# Designing a nanobody against a flavodoxin-like domain

Our target is a flavodoxin-like domain-containing protein from Bilateria.

Target sequence: MKSGSRNMIVFYGSQTGTAEEFAARLAKEATRYGMKAMVADPEECEMEDLPKLQEIENSLAVFCVATYGEGDPTDNAQEFFEWLNGGDADLSGLRYAVFGLGNKTYEHYNKVGIELDAKLEQLGAERVFELGIGDDDEK

Starting nanobody, numbered sequentially rather than by an antibody scheme: EVQLQASGGGLVQAGGSLRLSCAASRSLSYFIIIGWYRQAPGKQRELVASIFGPSGINYPDSVKGRFAISRDNAENTVYLQMNSLKPEDTAVYYCNTLDLSLESFWGQGTQVTVSS

Every structure and binding outcome we discuss is a computed prediction, and nothing has been measured at the bench.

## CDR1 and CDR2

Our first mutant carries Phe31Tyr in CDR1 and Gly56Tyr in CDR2, and swapping them in is predicted to make the nanobody a stronger binder. Position 31 only grazes the target's Phe129 with either ring. At 56, glycine offers almost no contact, whereas tyrosine lies against the target's Met35, Asn58, Ser59, Leu60, Arg95 and Val128 and hydrogen bonds to the backbone of that Asn58.

The binder's Ile57 backbone and its own Asn58 also gain hydrogen bonds to target Asn58, while some packing against target Val128 and Gly34 is lost. Filling an empty space at 56 is the likelier source of the gain, though the substitutions arrive together. Both enter the baseline, our best design so far.

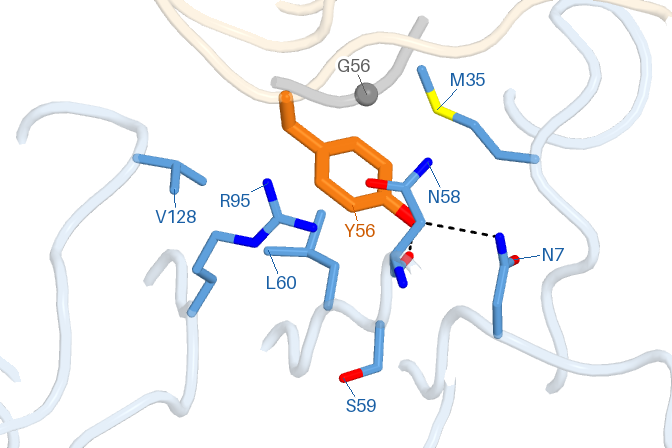
Gly56Tyr, with the old residue in gray, the new one in orange, and target residues including Met35, Asn58, Leu60 and Arg95 in blue. Throughout, dashed lines are the polar contacts of just the one model drawn; only those that persist from model to model count as bonds in the text.

Against this baseline, Tyr31Val is predicted to leave binding about the same. Valine skims target Phe129 just as tyrosine does, so a ring seems unnecessary here, which supports our reading of position 56. We keep Tyr31.

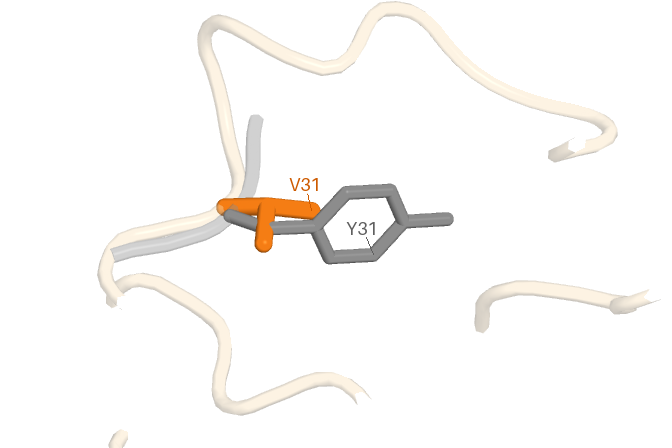
Tyr31Val, with no target residue near enough to be drawn.

If we made Asn58Ser in CDR2 and Ser101Asp in CDR3, binding would probably be little changed. The shorter serine gives up the hydrogen bond to target Asn58, suggesting that this bond is dispensable. The aspartate, despite its complementary charge, stays on the fringe of target Arg25 and forms no salt bridge. We adopt neither.

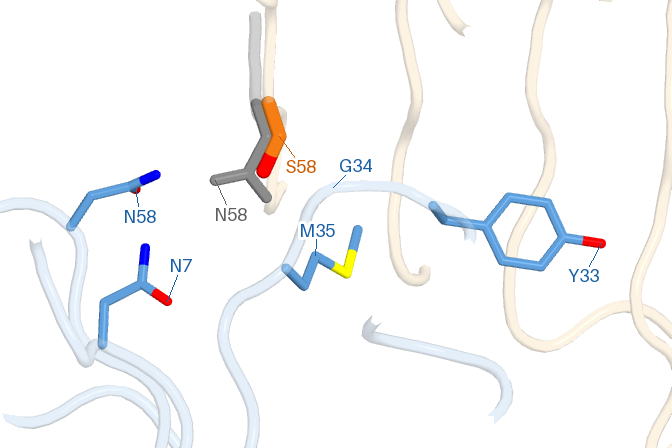
The binder's Asn58Ser, with target Asn7, Tyr33, Gly34, Met35 and Asn58.

## CDR3 and the surface around target Phe129

Swapping in Ser101Thr is expected to give an equally good binder. Both small hydroxyl side chains make only glancing contact with target Arg25, and the extra methyl group apparently finds nothing useful to do. Ser101 stays.

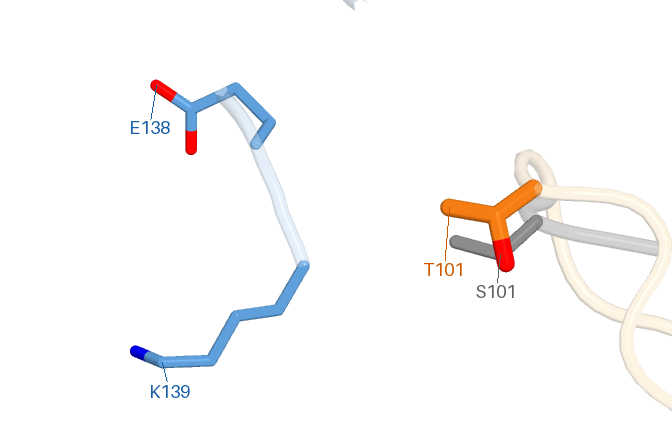
Ser101Thr, with target Glu138 and Lys139.

Next door, Leu100Gln is predicted to make a better binder than the baseline. Leucine rests against Phe129 in a target loop. Glutamine preserves that contact and adds a hydrogen bond to the backbone of target Ile133, although the binder's Phe52 loses its packing against target Met8. Why might this suit the site? Glutamine has a hydrocarbon stem and an amide tip, so it can plausibly serve both a ring and a nearby polar backbone. We carry Gln100 forward.

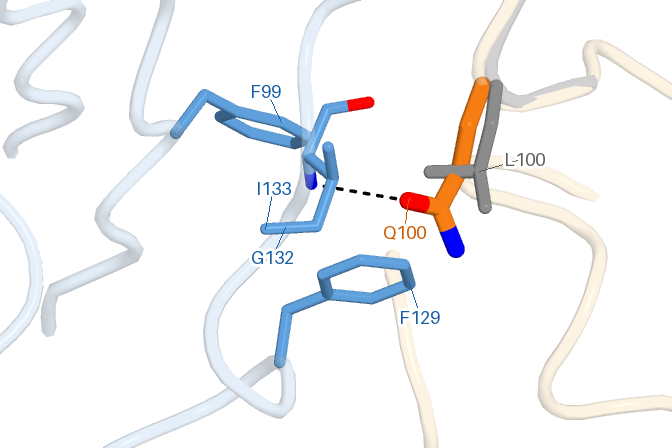
Leu100Gln, with target Phe99, Phe129, Gly132 and Ile133.

If we made Ile32Thr in CDR1, binding would probably be compromised. Isoleucine reaches the target's Leu26 on a helix, Phe99 on a strand and Phe129 in a loop. Threonine retains only Phe129. It is smaller and more polar, and either property could make it a poor match for this hydrophobic cluster. We keep Ile32.

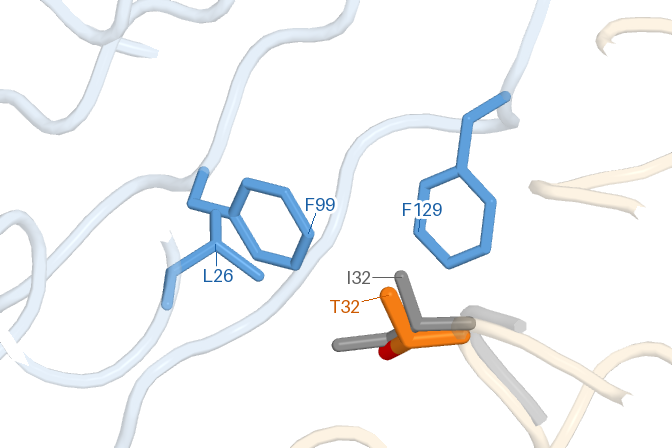
Ile32Thr, with target Leu26, Phe99 and Phe129.

## CDR2 and its backbone contacts

Swapping in Ser50Val and Ile57Asn is predicted to leave us with a weaker binder. Ser50 sits against target Tyr33 and hydrogen bonds to its backbone. Valine keeps the packing but has no hydroxyl for the bond. Meanwhile, position 57 loses its backbone hydrogen bond to target Asn58. Either loss could be responsible, and this mutant cannot separate them. We leave both substitutions behind.

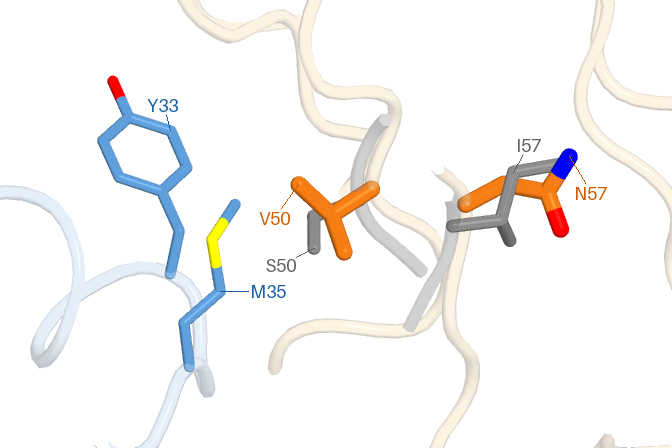
Ser50Val and Ile57Asn, with target Tyr33 and Met35.

Compared with the baseline, Ile57Leu is predicted to bind about equally well. The hydrogen bond to target Asn58 survives this time. It comes from the binder's main chain, which a similar hydrophobic side chain presumably holds in much the same place. Ile57 remains.

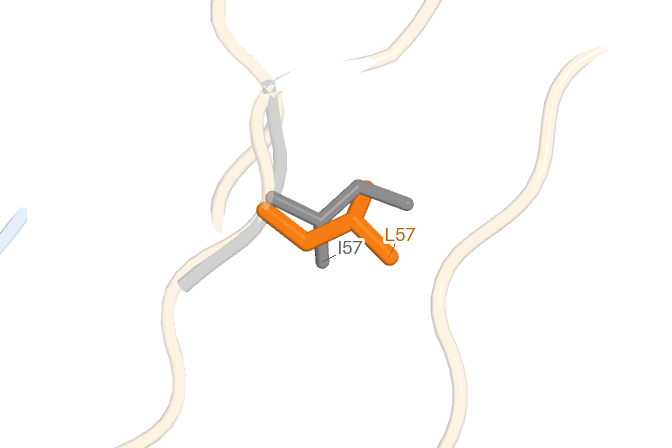
Ile57Leu, with no target residue close enough to appear.

If we made Pro54Arg, binding would probably be improved. Proline only brushes target Val128. Arginine forms a backbone-to-backbone hydrogen bond with that valine and a salt bridge with target Glu130. The binder's Ser55 gains hydrogen bonds to target Arg95 and Glu126, and its Phe52 trades contact with target Phe129 for Met8.

It is tempting to credit the charge. But proline has no backbone NH and restricts the shape of a loop, so simply replacing it may let CDR2 settle against the target. Arg54 joins the baseline.

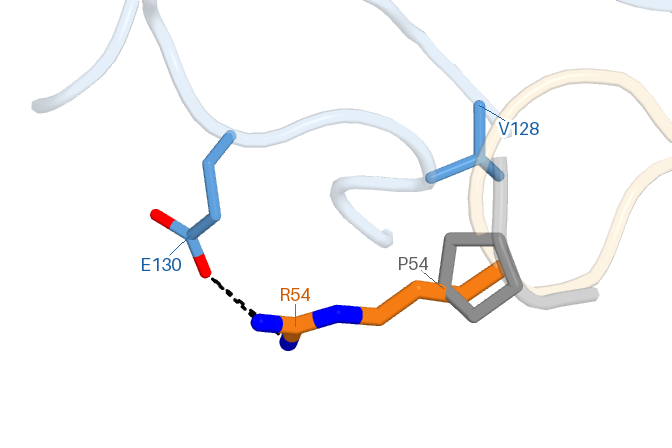
Pro54Arg, with target Val128 and Glu130.

## Where CDR2 and CDR3 meet the target

Swapping in Ile57Leu together with Ser101Arg is expected to leave the nanobody an equally good binder. Leu57 again keeps the backbone bond to target Asn58. In the current baseline, Ser101 has a backbone hydrogen bond to target Arg25, and arginine exchanges this for packing against target Lys139. The binder's Ser55 also loses its bond to target Arg95. These shifts seem either minor or balanced, and the baseline stands.

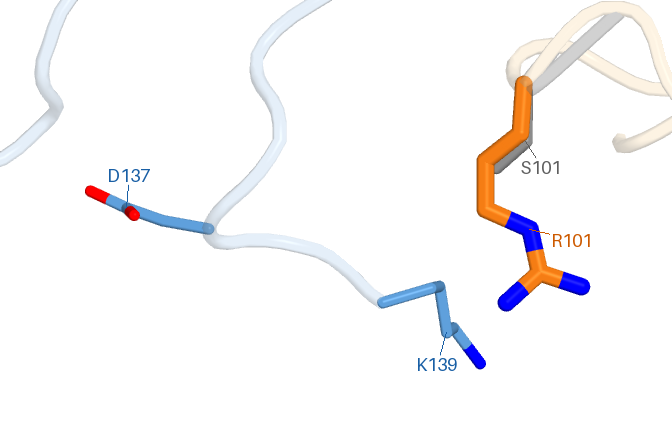
Ser101Arg, with target Asp137 and Lys139.

Against the baseline, Phe52Tyr is predicted to give a poorer binder. This CDR2 phenylalanine occupies a hydrophobic pocket lined by the target's Met8, Met35, Leu60, Ala97, Phe99 and Val128. Tyrosine loses Ala97 and Phe99, and the bond from binder Ser55 to target Arg95 goes too. Burying a hydroxyl without a partner is costly, so the ring probably cannot seat itself as well. We keep Phe52.

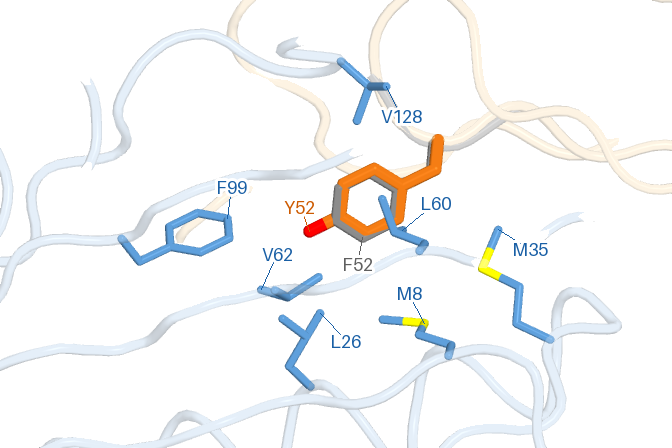
Phe52Tyr, among target residues including Met8, Met35, Leu60, Phe99 and Val128.

If we made Leu102Arg in CDR3, binding would probably suffer. Leucine lies along the target's helix at Phe22, Arg25 and Leu26, and arginine lets go of Leu26. The backbone bond to target Arg25 shifts from binder position 101 to 102.

Elsewhere, the backbones of binder Thr97 and Leu98 gain bonds to target Tyr33, and binder Phe52 regains target Phe129. So new contacts need not add up to a better design. The likely costs are poorer hydrophobic packing and a positive charge beside target Arg25. Leu102 stays.

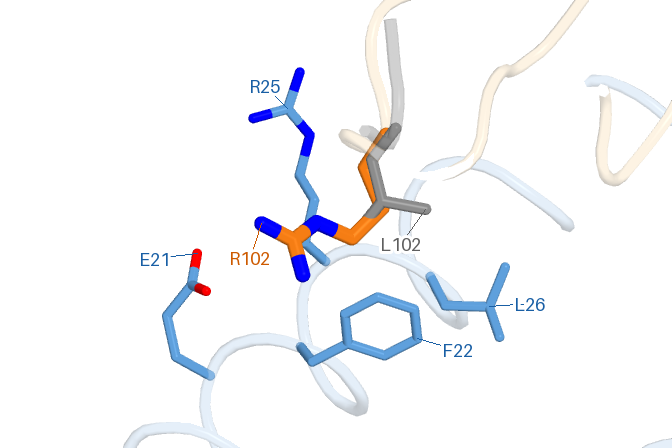
Leu102Arg, with target Glu21, Phe22, Arg25 and Leu26.

## Along CDR2 and out to CDR1

Swapping in Ile51Met and Ser55Asn is predicted to give a binder of about the same strength. Either residue at 51 has only marginal contact with target Met35. Asparagine at 55 reproduces serine's backbone bond to target Arg95 and its hydrogen bond to target Glu126, as another small polar residue reasonably might. The binder's Phe52 picks up target Val62 without evident benefit. Neither substitution is kept.

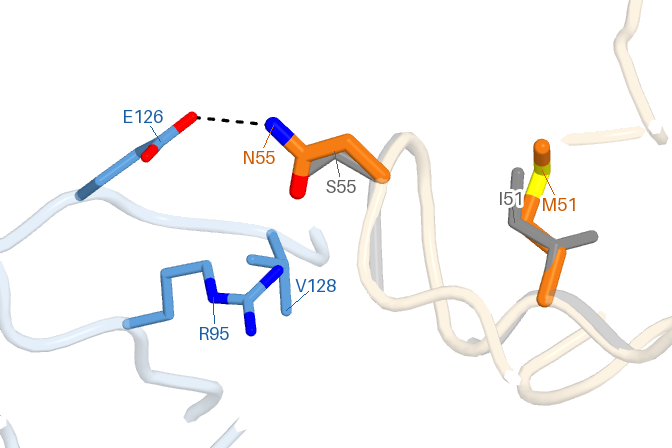
Ser55Asn and Ile51Met, with target Arg95, Glu126 and Val128.

Relative to the baseline, Tyr30Thr with Arg54Ser is predicted to leave binding essentially unchanged. Position 30, in CDR1, has no consistent target contact either way. Serine at 54 loses the salt bridge to target Glu130, but keeps the backbone pairing with target Val128 and adds a hydrogen bond to that residue's backbone. Binder Phe52 again picks up target Val62.

Now think back to Pro54Arg. Its predicted gain looks more like a matter of backbone than of charge, although serine's new bond may be compensating. We stay with Tyr30 and Arg54.

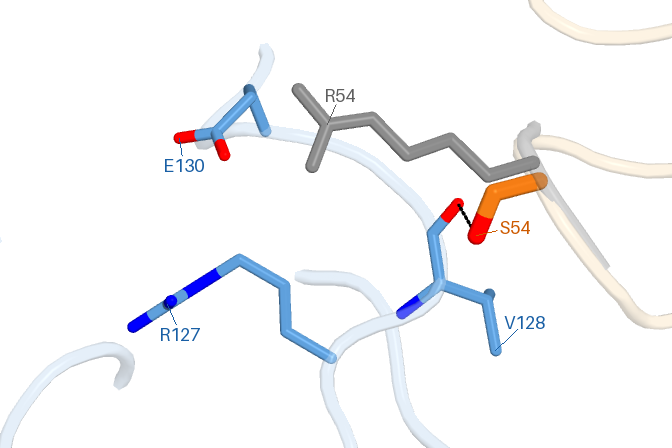
Arg54Ser, with target Arg127, Val128 and Glu130.

If we made Ile57Leu alone on this baseline, binding would probably be unaffected. Its backbone bond to target Asn58 persists. Binder Phe52 loses target Met8, and binder Ser55 loses its bond to target Arg95, so those contacts appear to come and go at little cost. We retain Ile57.

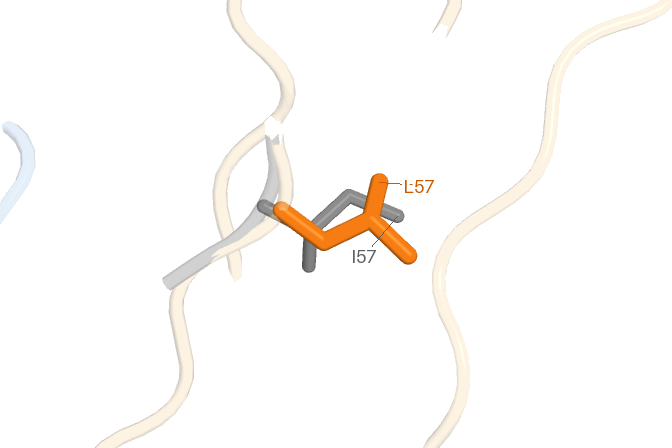
Ile57Leu, with no target residue within drawing distance.

Swapping in Phe52Ala along with Ser104Gln in CDR3 is predicted to produce a weaker binder. Of the whole target pocket, alanine reaches only Met35. Glutamine at 104 gains a hydrogen bond to target Glu29, where serine merely skirts target Arg32 and Tyr33. We cannot strictly separate the substitutions, but the emptied pocket is the natural suspect, given what we saw with Phe52Tyr. We take neither forward.

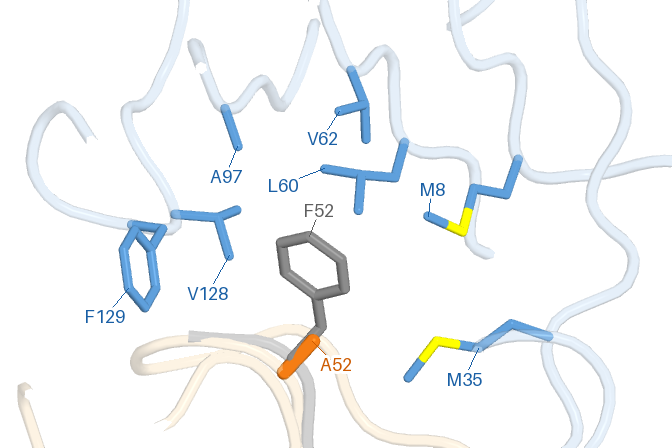
Phe52Ala, with target residues including Met8, Met35, Leu60, Ala97 and Val128.

Against the baseline, Ser55Asp is predicted to make no real difference to binding. Serine's hydrogen bonds to target Arg95 and Glu126 disappear, and a negative charge now sits near that glutamate. We would ordinarily expect a penalty, and the contacts do not explain its absence. Ser55 stays.

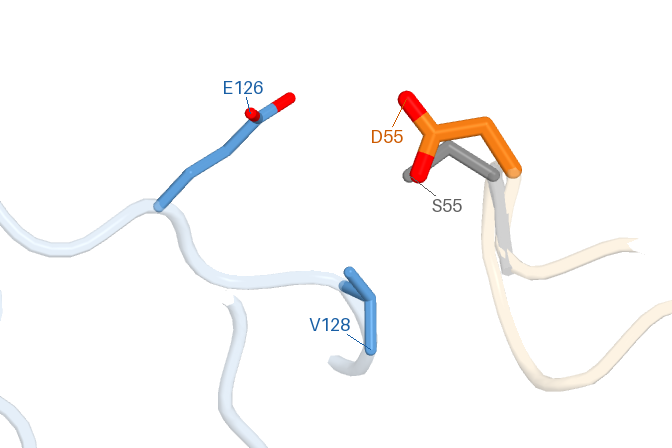
Ser55Asp, with target Glu126 and Val128.

If we made Ser29Asp in CDR1, binding would probably stay about where it is. Serine has a faint contact with target Phe129, and aspartate adds an equally faint one with target Glu130. Binder Arg54 loses its salt bridge to Glu130 and binder Ser55 its bond to target Arg95, again suggesting that neither is essential. The baseline keeps Ser29.

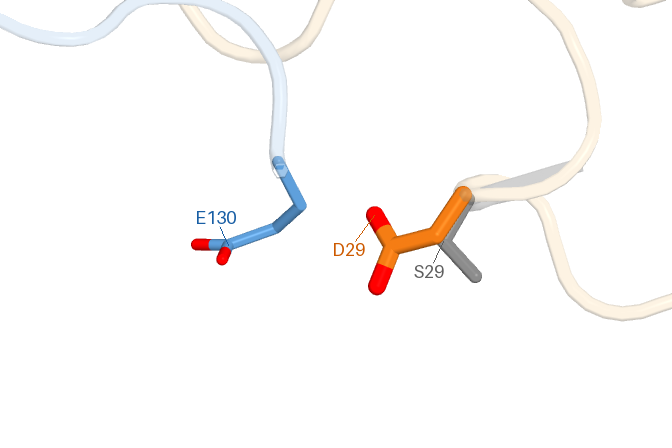
Ser29Asp, with target Glu130.

## The whole interface

Our best design, then, carries Phe31Tyr, Pro54Arg, Gly56Tyr and Leu100Gln. It is predicted to be a far better binder than the starting nanobody, and its interface is modelled with confidence.

Final sequence: EVQLQASGGGLVQAGGSLRLSCAASRSLSYYIIIGWYRQAPGKQRELVASIFGRSYINYPDSVKGRFAISRDNAENTVYLQMNSLKPEDTAVYYCNTLDQSLESFWGQGTQVTVSS

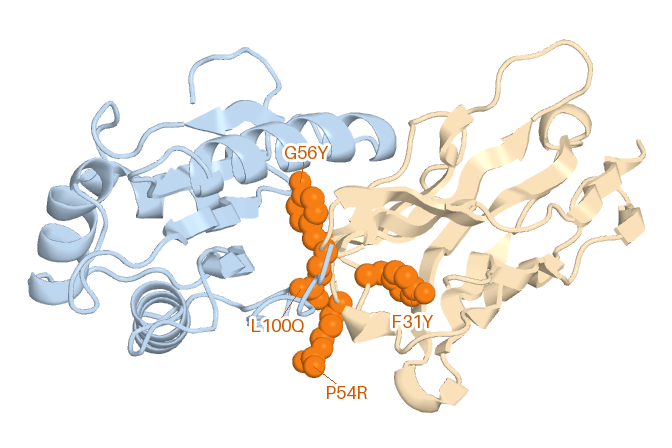
The final complex, with the target in pale blue, the binder in pale orange, and the side chains that differ from the start as orange spheres.

So what does this target want from a binder? The predictions favor hydrophobic anchors: Phe52 in the pocket over the target's strands, Ile32 against its cluster of leucine and phenylalanines, and Leu102 along its helix. The binder's Ile33, Tyr37, Leu47, Asn96 and Leu98 also surround target Tyr33, although no mutant tests them.

Around those anchors, the predictions favor residues that combine packing with a hydrogen bond to the target's backbone: glutamine at 100 and, on the evidence of paired substitutions, probably tyrosine at 56 and serine at 50. At 54, they favor a residue whose backbone can pair with target Val128, as arginine and serine both do. At 57, isoleucine and leucine both preserve the backbone bond to target Asn58. Binder positions 29, 30, 31, 51, 55, 58 and 101 tolerate the substitutions tried.

Finally, the predictions steer us away from proline at 54, a smaller polar residue at 32, arginine at 102, and valine at 50 combined with asparagine at 57. At 52, they argue against adding a hydroxyl to the ring, and very likely against taking the ring away.